Engineer: What surface of the target does this antibody Fv cover?

Analyst: It covers a loop of mostly small residues, neighboring strands and a second loop on dihydrolipoamide acyltransferase from Actinomycetes, possibly just one domain of the protein. All structures and binding outcomes here are computed predictions, not measurements.

Engineer: The target sequence is: MSENVEAIRIPKTGVSVTEGAITEWLVSDGDTVEAGAPIYVLGTDKVENEIDAPVGGRIRVLVEADADEAHPVGTLIAEIIQG

The starting Fv is: VH: EVQLVESGGGLVQPGGSLRLSCAASGFTFSKFVMNWVRQAPGKGLEWVGEIASAKFGSTTHYAESVKGRFTISRDDSKNSLYLQMNSLKTEDTAVYYCARDSEYEDGRIPPFYTLDPWGQGTTVTVSS VL: DIVMTQTPLSLSVTPGQPASISCKSSQSLVFGGGYSALNWVLQKPGQSPQRLIYEASNRDSGVPDRFSGSGSGTDFTLKISRVEAEDVGVYYCMQSYPEITFGQGTKLEIK

Analyst: Numbering is sequential along each chain. Binder residues carry VH or VL, and unlabelled ones belong to the target. Each mutant is built on and compared with the best design so far, the reference.

Engineer: VL Gly32 in CDR-L1 makes a backbone hydrogen bond with Val73. Would VL Gly32Asp be preferred over the reference?

Analyst: No, the reference is predicted to bind better. The mutant cannot be placed reliably on the target, so there are no contacts to explain why.

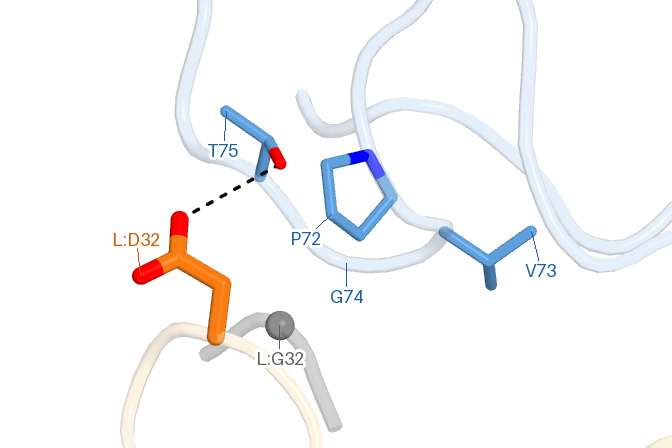
VL Gly32Asp is shown near Val73 and Gly74, with the old side chain gray, the new one orange and target residues blue. The close-ups each come from a single predicted structure, whose polar contacts are dashed; the description keeps to bonds found in a majority of the models.

Engineer: VL Pro98 in CDR-L3 bonds backbone to backbone with Ser16. Is VL Pro98Lys worth synthesizing, judging by predicted binding?

Analyst: Likely yes; predicted binding improves, making this the reference. The lysine only grazes Val15, Ser16 and Thr18, but VL Tyr97 gains a backbone hydrogen bond to Lys12, and VH Arg108 rests against Glu6. Removing the rigid proline may let the loop settle better.

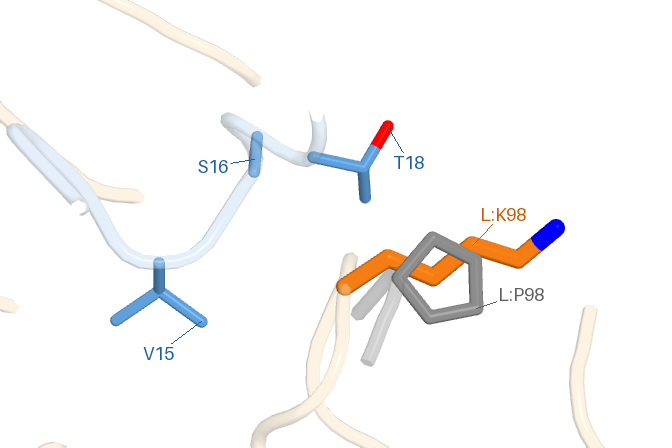
VL Pro98Lys is shown with target Val15, Ser16 and Thr18.

Engineer: VH Gly107 in CDR-H3 skims Arg9, Ile51 and their neighbors. Is the Fv predicted to bind better with VH Gly107Ala?

Analyst: No, it is modelled as about the same. A new backbone hydrogen bond with Arg9 may be offset by lost packing, including VH Tyr104 against Pro11.

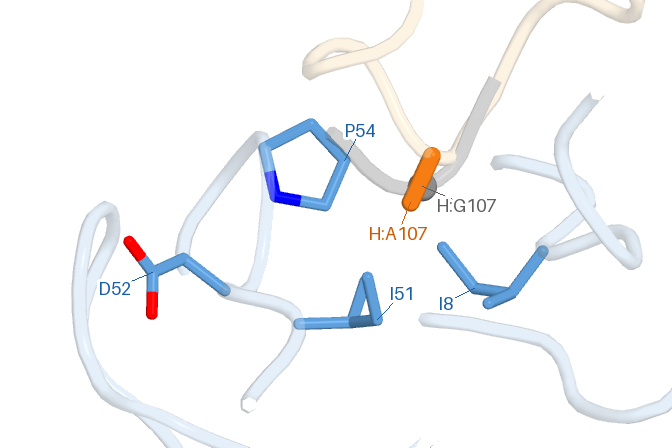
VH Gly107Ala is shown with target Ile8, Ile51, Asp52 and Pro54.

Engineer: Back at the glycine bonded to Val73, would VL Gly32Leu be preferred?

Analyst: No, neither is predicted to bind better. Leucine exchanges that bond for contact with Pro72, Gly74 and Thr75, apparently an even trade.

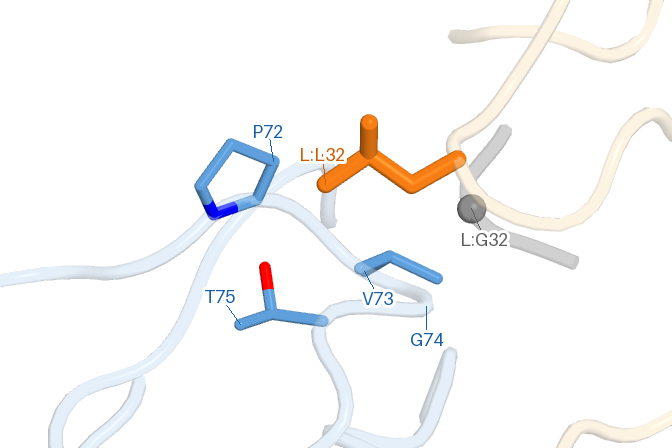
VL Gly32Leu is shown beside target Pro72 through Thr75.

Engineer: Consider VH Glu50Phe + VH Ile109Tyr + VL Gly32Ser. The CDR-H2 glutamate hydrogen-bonds to Val15 and Ser16, the CDR-H3 isoleucine lies against Arg9, and the glycine bonds to Val73. Is this worth making?

Analyst: No, it is expected to bind worse. Tyrosine extends to Val73 and Gly74, and serine meets Gly74, but the glutamate's and glycine's bonds disappear. Phenylalanine cannot satisfy the target loop's polar groups, a plausible cause, though no substitution is isolated.

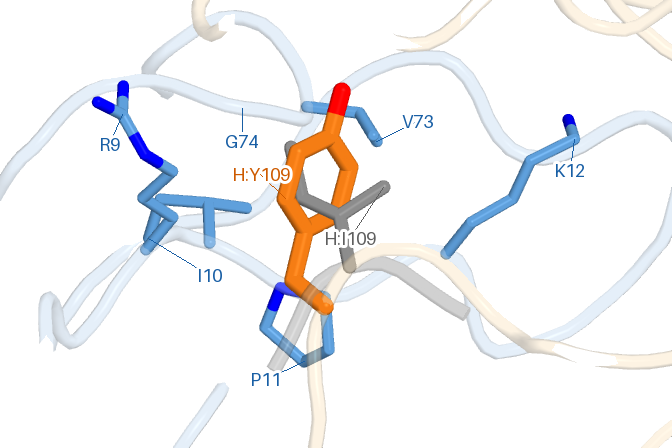
VH Ile109Tyr is shown with target Arg9, Val73 and Gly74.

Engineer: Is computed binding better with VH Val33Asp + VH Lys55Tyr + VL Lys98Thr? The CDR-H1 valine brushes Thr13 and Gly14, and VL Lys98 brushes the same loop. VH Lys55 in CDR-H2 hydrogen-bonds to target Asn49 and Glu50 and forms a salt bridge with Asp52.

Analyst: No, the prediction is about the same. Tyrosine keeps both hydrogen bonds without the salt bridge, and the other two remain loose contacts. The bridge may be dispensable, although opposing effects could cancel.

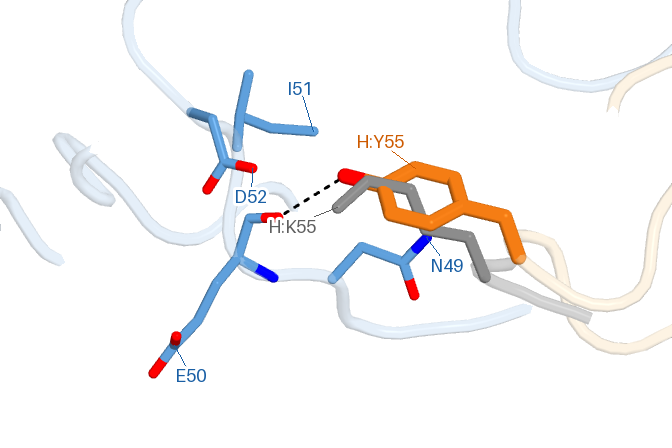
VH Lys55Tyr is shown beside target Asn49 through Asp52.

Engineer: VL Phe31 in CDR-L1 leans on Lys12 and Val73. Would VL Phe31Leu be favored?

Analyst: No, neither has a predicted edge. Leucine keeps only Val73, while VH Tyr113 picks up Val15. A smaller hydrophobic side chain seems adequate here.

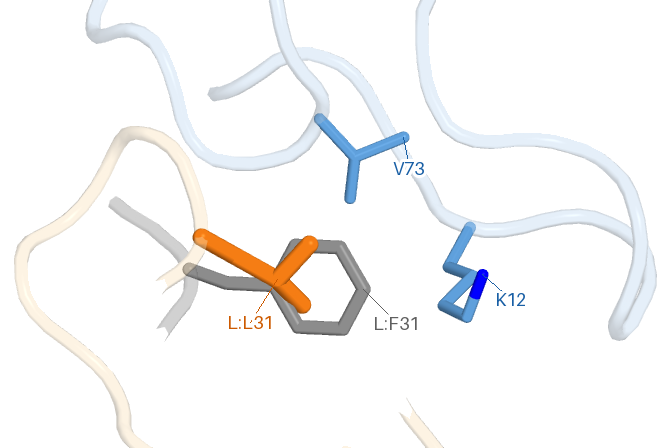
VL Phe31Leu is shown with target Lys12 and Val73.

Engineer: VH Ser53 in CDR-H2 has no lasting contact with the target. Is VH Ser53Thr worth synthesizing?

Analyst: Probably not; computed binding looks unchanged. Threonine finds no partner either, so its extra methyl group presumably has nothing to bury against.

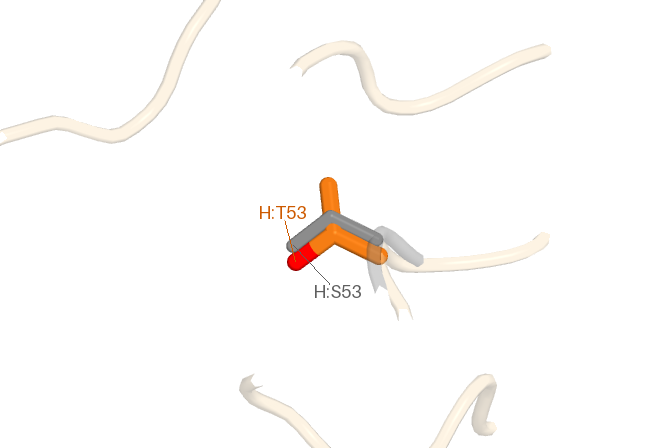
VH Ser53Thr is shown with no target residue close enough to draw.

Engineer: VH Asp106 in CDR-H3 lightly touches Ile51, Asp52 and Pro54. Does VH Asp106Ser improve modelled binding?

Analyst: No, it is predicted to be similar. Serine settles against Asp52, while VL Tyr97 loses Thr18. Removing a negative charge near another can relieve repulsion, but no net benefit appears here.

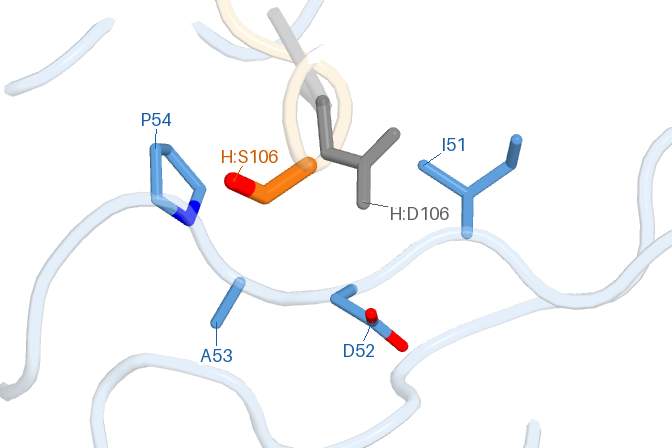
VH Asp106Ser is shown beside target Ile51 through Pro54.

Engineer: VH Ile109 rests against Arg9. Would VH Ile109Phe be preferred over the reference?

Analyst: Yes, it is predicted to bind better and becomes the reference. Phenylalanine keeps Arg9 and adds Val73 and Gly74. The broad ring probably spans a gap between strand and loop that isoleucine cannot.

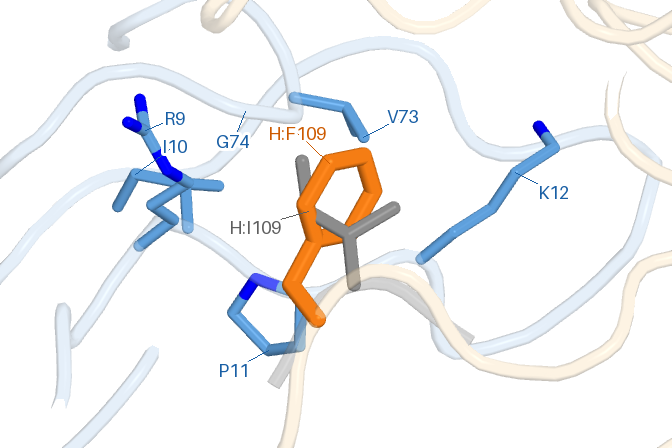
VH Ile109Phe is shown with target Arg9, Val73 and Gly74.

Engineer: VL Ser96 in CDR-L3 just reaches Lys12 and Val15. Is VL Ser96Thr worth making?

Analyst: Probably not; modelled binding stays level. Threonine's contact is equally faint, probably too peripheral to matter. Elsewhere, VH Lys55 loses its salt bridge and VH Asp106 approaches Asp52.

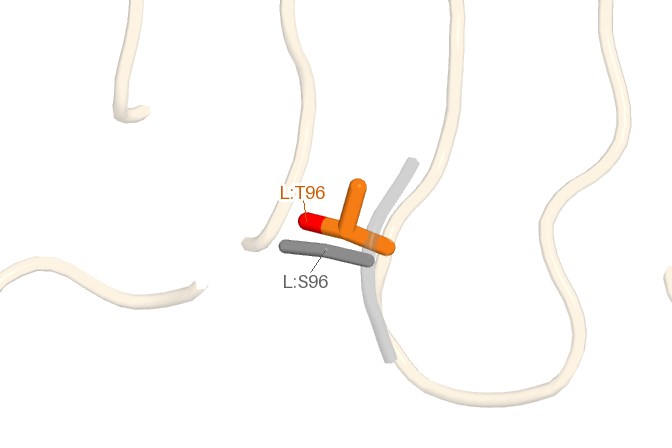
VL Ser96Thr is shown without any target residues.

Engineer: Take VH Lys55Tyr + VH Ser58Gly + VH Phe109Ile. The lysine engages target Glu50 and Asp52, the CDR-H2 serine has no stable partner, and the ring covers Arg9, Val73 and Gly74. Is this expected to bind better?

Analyst: No, the prediction is worse. Tyrosine hydrogen-bonds to target Asn49 and Glu50 without the salt bridge, glycine stays unengaged, and isoleucine merely grazes Pro11. Losing the ring is the likeliest cause, given its benefit alone.

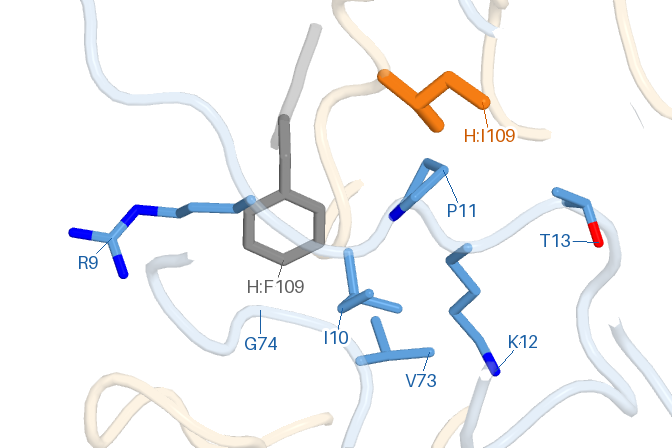
VH Phe109Ile is shown with target Arg9, Pro11, Val73 and Gly74.

Engineer: VH Lys55 bonds to the backbone of target Glu50 and pairs with Asp52. Would VH Lys55His be preferred?

Analyst: No, neither is expected to bind better. Histidine loses the charge pair, keeps the hydrogen bond, and adds packing and a backbone bond at Asn49. This suggests that the position can hold the strand without a positive charge.

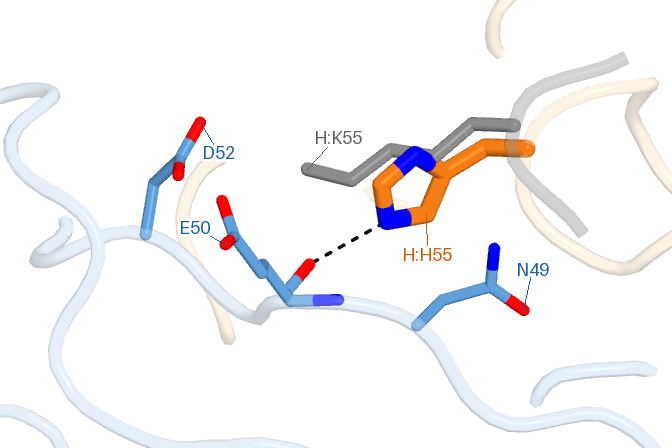
VH Lys55His is shown with target Asn49, Glu50 and Asp52.

Engineer: Is VH Arg108Pro + VH Phe109Tyr + VL Ser96Asn worth synthesizing? The CDR-H3 arginine forms a salt bridge with Glu6, the ring spans Arg9, Val73 and Gly74, and the serine skims Lys12 and Val15.

Analyst: No, predicted binding is worse. Tyrosine adds Pro11 and a hydrogen bond to Gly74, and asparagine stays peripheral, but the salt bridges to Glu6 and Asp52 vanish. Proline makes no lasting contact and may strain the loop, though its effect cannot be separated from the others.

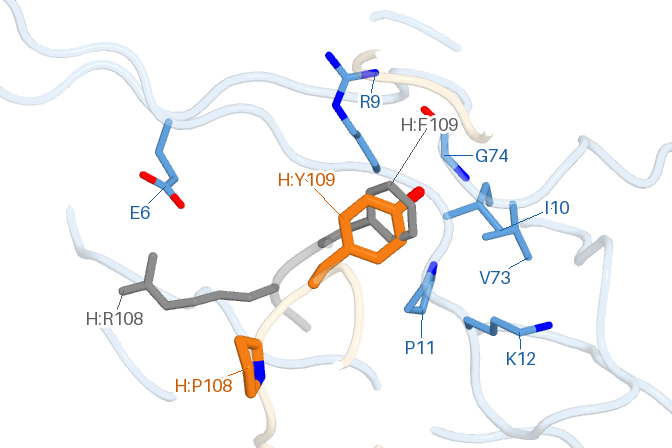
VH Arg108Pro + VH Phe109Tyr is shown with target Glu6, Arg9, Pro11 and Gly74.

Engineer: Is the Fv predicted to bind better with VH Val33Leu + VH Phe109Trp + VL Glu99Asn? The valine brushes Thr13 and Gly14, the ring sits as before, and the CDR-L3 glutamate lies against Ser16.

Analyst: Yes, computed binding improves, and this becomes the reference. Leucine rests on Gly14, tryptophan retains Arg9, Val73 and Gly74, and asparagine bonds backbone to backbone with Val15. Framework VH His61 takes over hydrogen bonding to Ser16 from VH Glu50. A closer fit around that loop may explain the gain, but no single substitution can be credited.

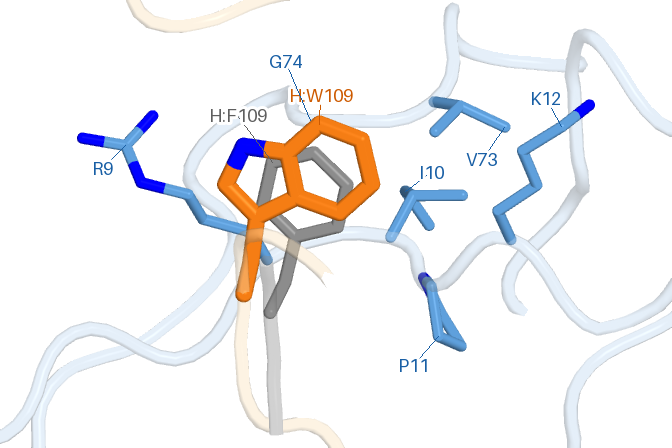
VH Phe109Trp is shown with target Arg9, Val73 and Gly74.

Engineer: Would VL Gly33Leu + VL Asn99Trp + VL Ile100Tyr be preferred? The CDR-L1 glycine grazes Arg9 and Gly74, while in CDR-L3 the asparagine bonds to Val15 and the isoleucine presses against it.

Analyst: No, the reference is modelled to bind better. Leucine meets Arg9, both aromatics contact Val15, and the backbone bond survives. However, VH Leu33 loses Gly14 and VH His61 loses Ser16. The added bulk may push the target loop away from VH.

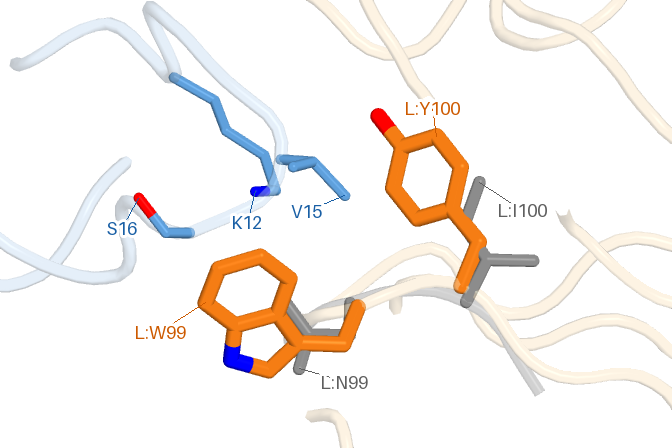
VL Asn99Trp + VL Ile100Tyr is shown with target Lys12, Val15 and Ser16.

Engineer: In this reference, VL Ser96 only brushes Lys12. Is VL Ser96Thr worth making here?

Analyst: Probably not; predicted binding again looks unchanged. Threonine makes the same faint contact, consistent with a peripheral position.

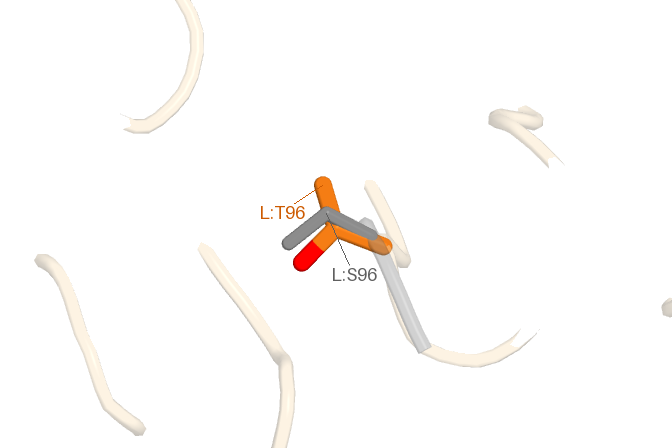
VL Ser96Thr is shown with no target residue near enough to draw.

Engineer: VL Lys98 now lies against Thr18. Is predicted binding better with VL Lys98Thr?

Analyst: No, it is computed to be worse. Threonine only skims Thr18 and its neighbors, perhaps lacking lysine's reach. The same substitution appears in an earlier neutral combination, where lysine has no firm Thr18 contact to lose.

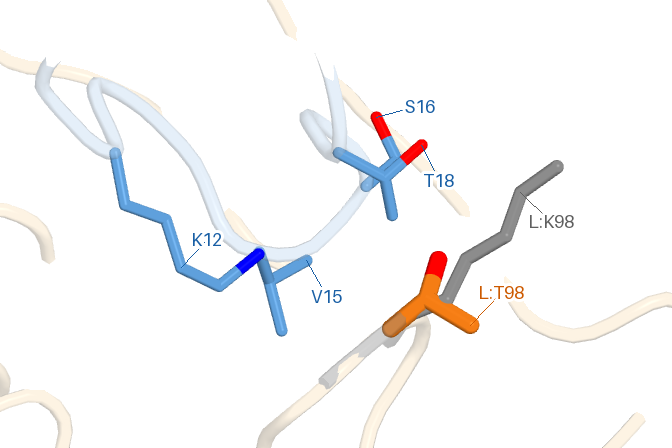
VL Lys98Thr is shown with target Lys12, Val15, Ser16 and Thr18.

Engineer: Which design is best overall?

Analyst: The one carrying VH Val33Leu + VH Ile109Trp + VL Pro98Lys + VL Glu99Asn. It is predicted to bind far better than the start, with moderate confidence in the interface.

Its sequence is: VH: EVQLVESGGGLVQPGGSLRLSCAASGFTFSKFLMNWVRQAPGKGLEWVGEIASAKFGSTTHYAESVKGRFTISRDDSKNSLYLQMNSLKTEDTAVYYCARDSEYEDGRWPPFYTLDPWGQGTTVTVSS VL: DIVMTQTPLSLSVTPGQPASISCKSSQSLVFGGGYSALNWVLQKPGQSPQRLIYEASNRDSGVPDRFSGSGSGTDFTLKISRVEAEDVGVYYCMQSYKNITFGQGTKLEIK

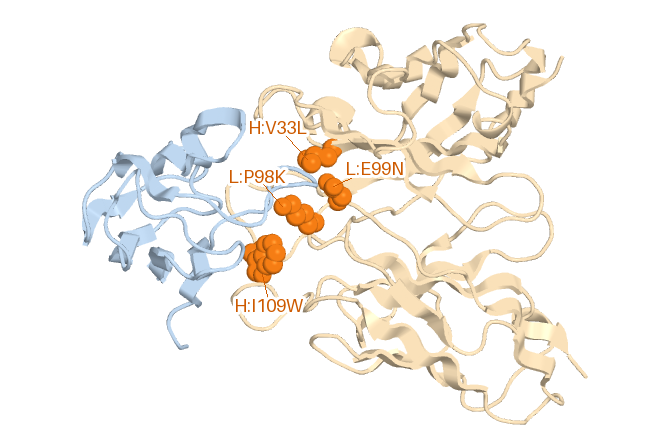
The final complex is shown with the target pale blue, the binder pale orange and side chains that differ from the start as orange spheres.

Engineer: What does this target want from a binder?

Analyst: The predictions favor phenylalanine or tryptophan at VH 109 to span Arg9, Val73 and Gly74; tyrosine appears only in losing combinations, so its own effect is unresolved. They also favor lysine at VL 98, beside Thr18. The loop from Gly14 to Ser16 is held by aliphatic VH Leu33 and VL Ile100, polar VH Glu50 and VH His61, and the backbone of VL Asn99. VH Phe56 and VL Phe31 supply hydrophobic contact with Ile51 and Val73, respectively, while VH 55 hydrogen-bonds along the strand, apparently without needing a charge.

They disfavor aspartate at VL 32 and, in the final setting, threonine at VL 98. Less certainly, because the evidence comes from combinations, they argue against a nonpolar ring at VH 50, proline at VH 108, and bulky aromatics at VL 99 and VL 100.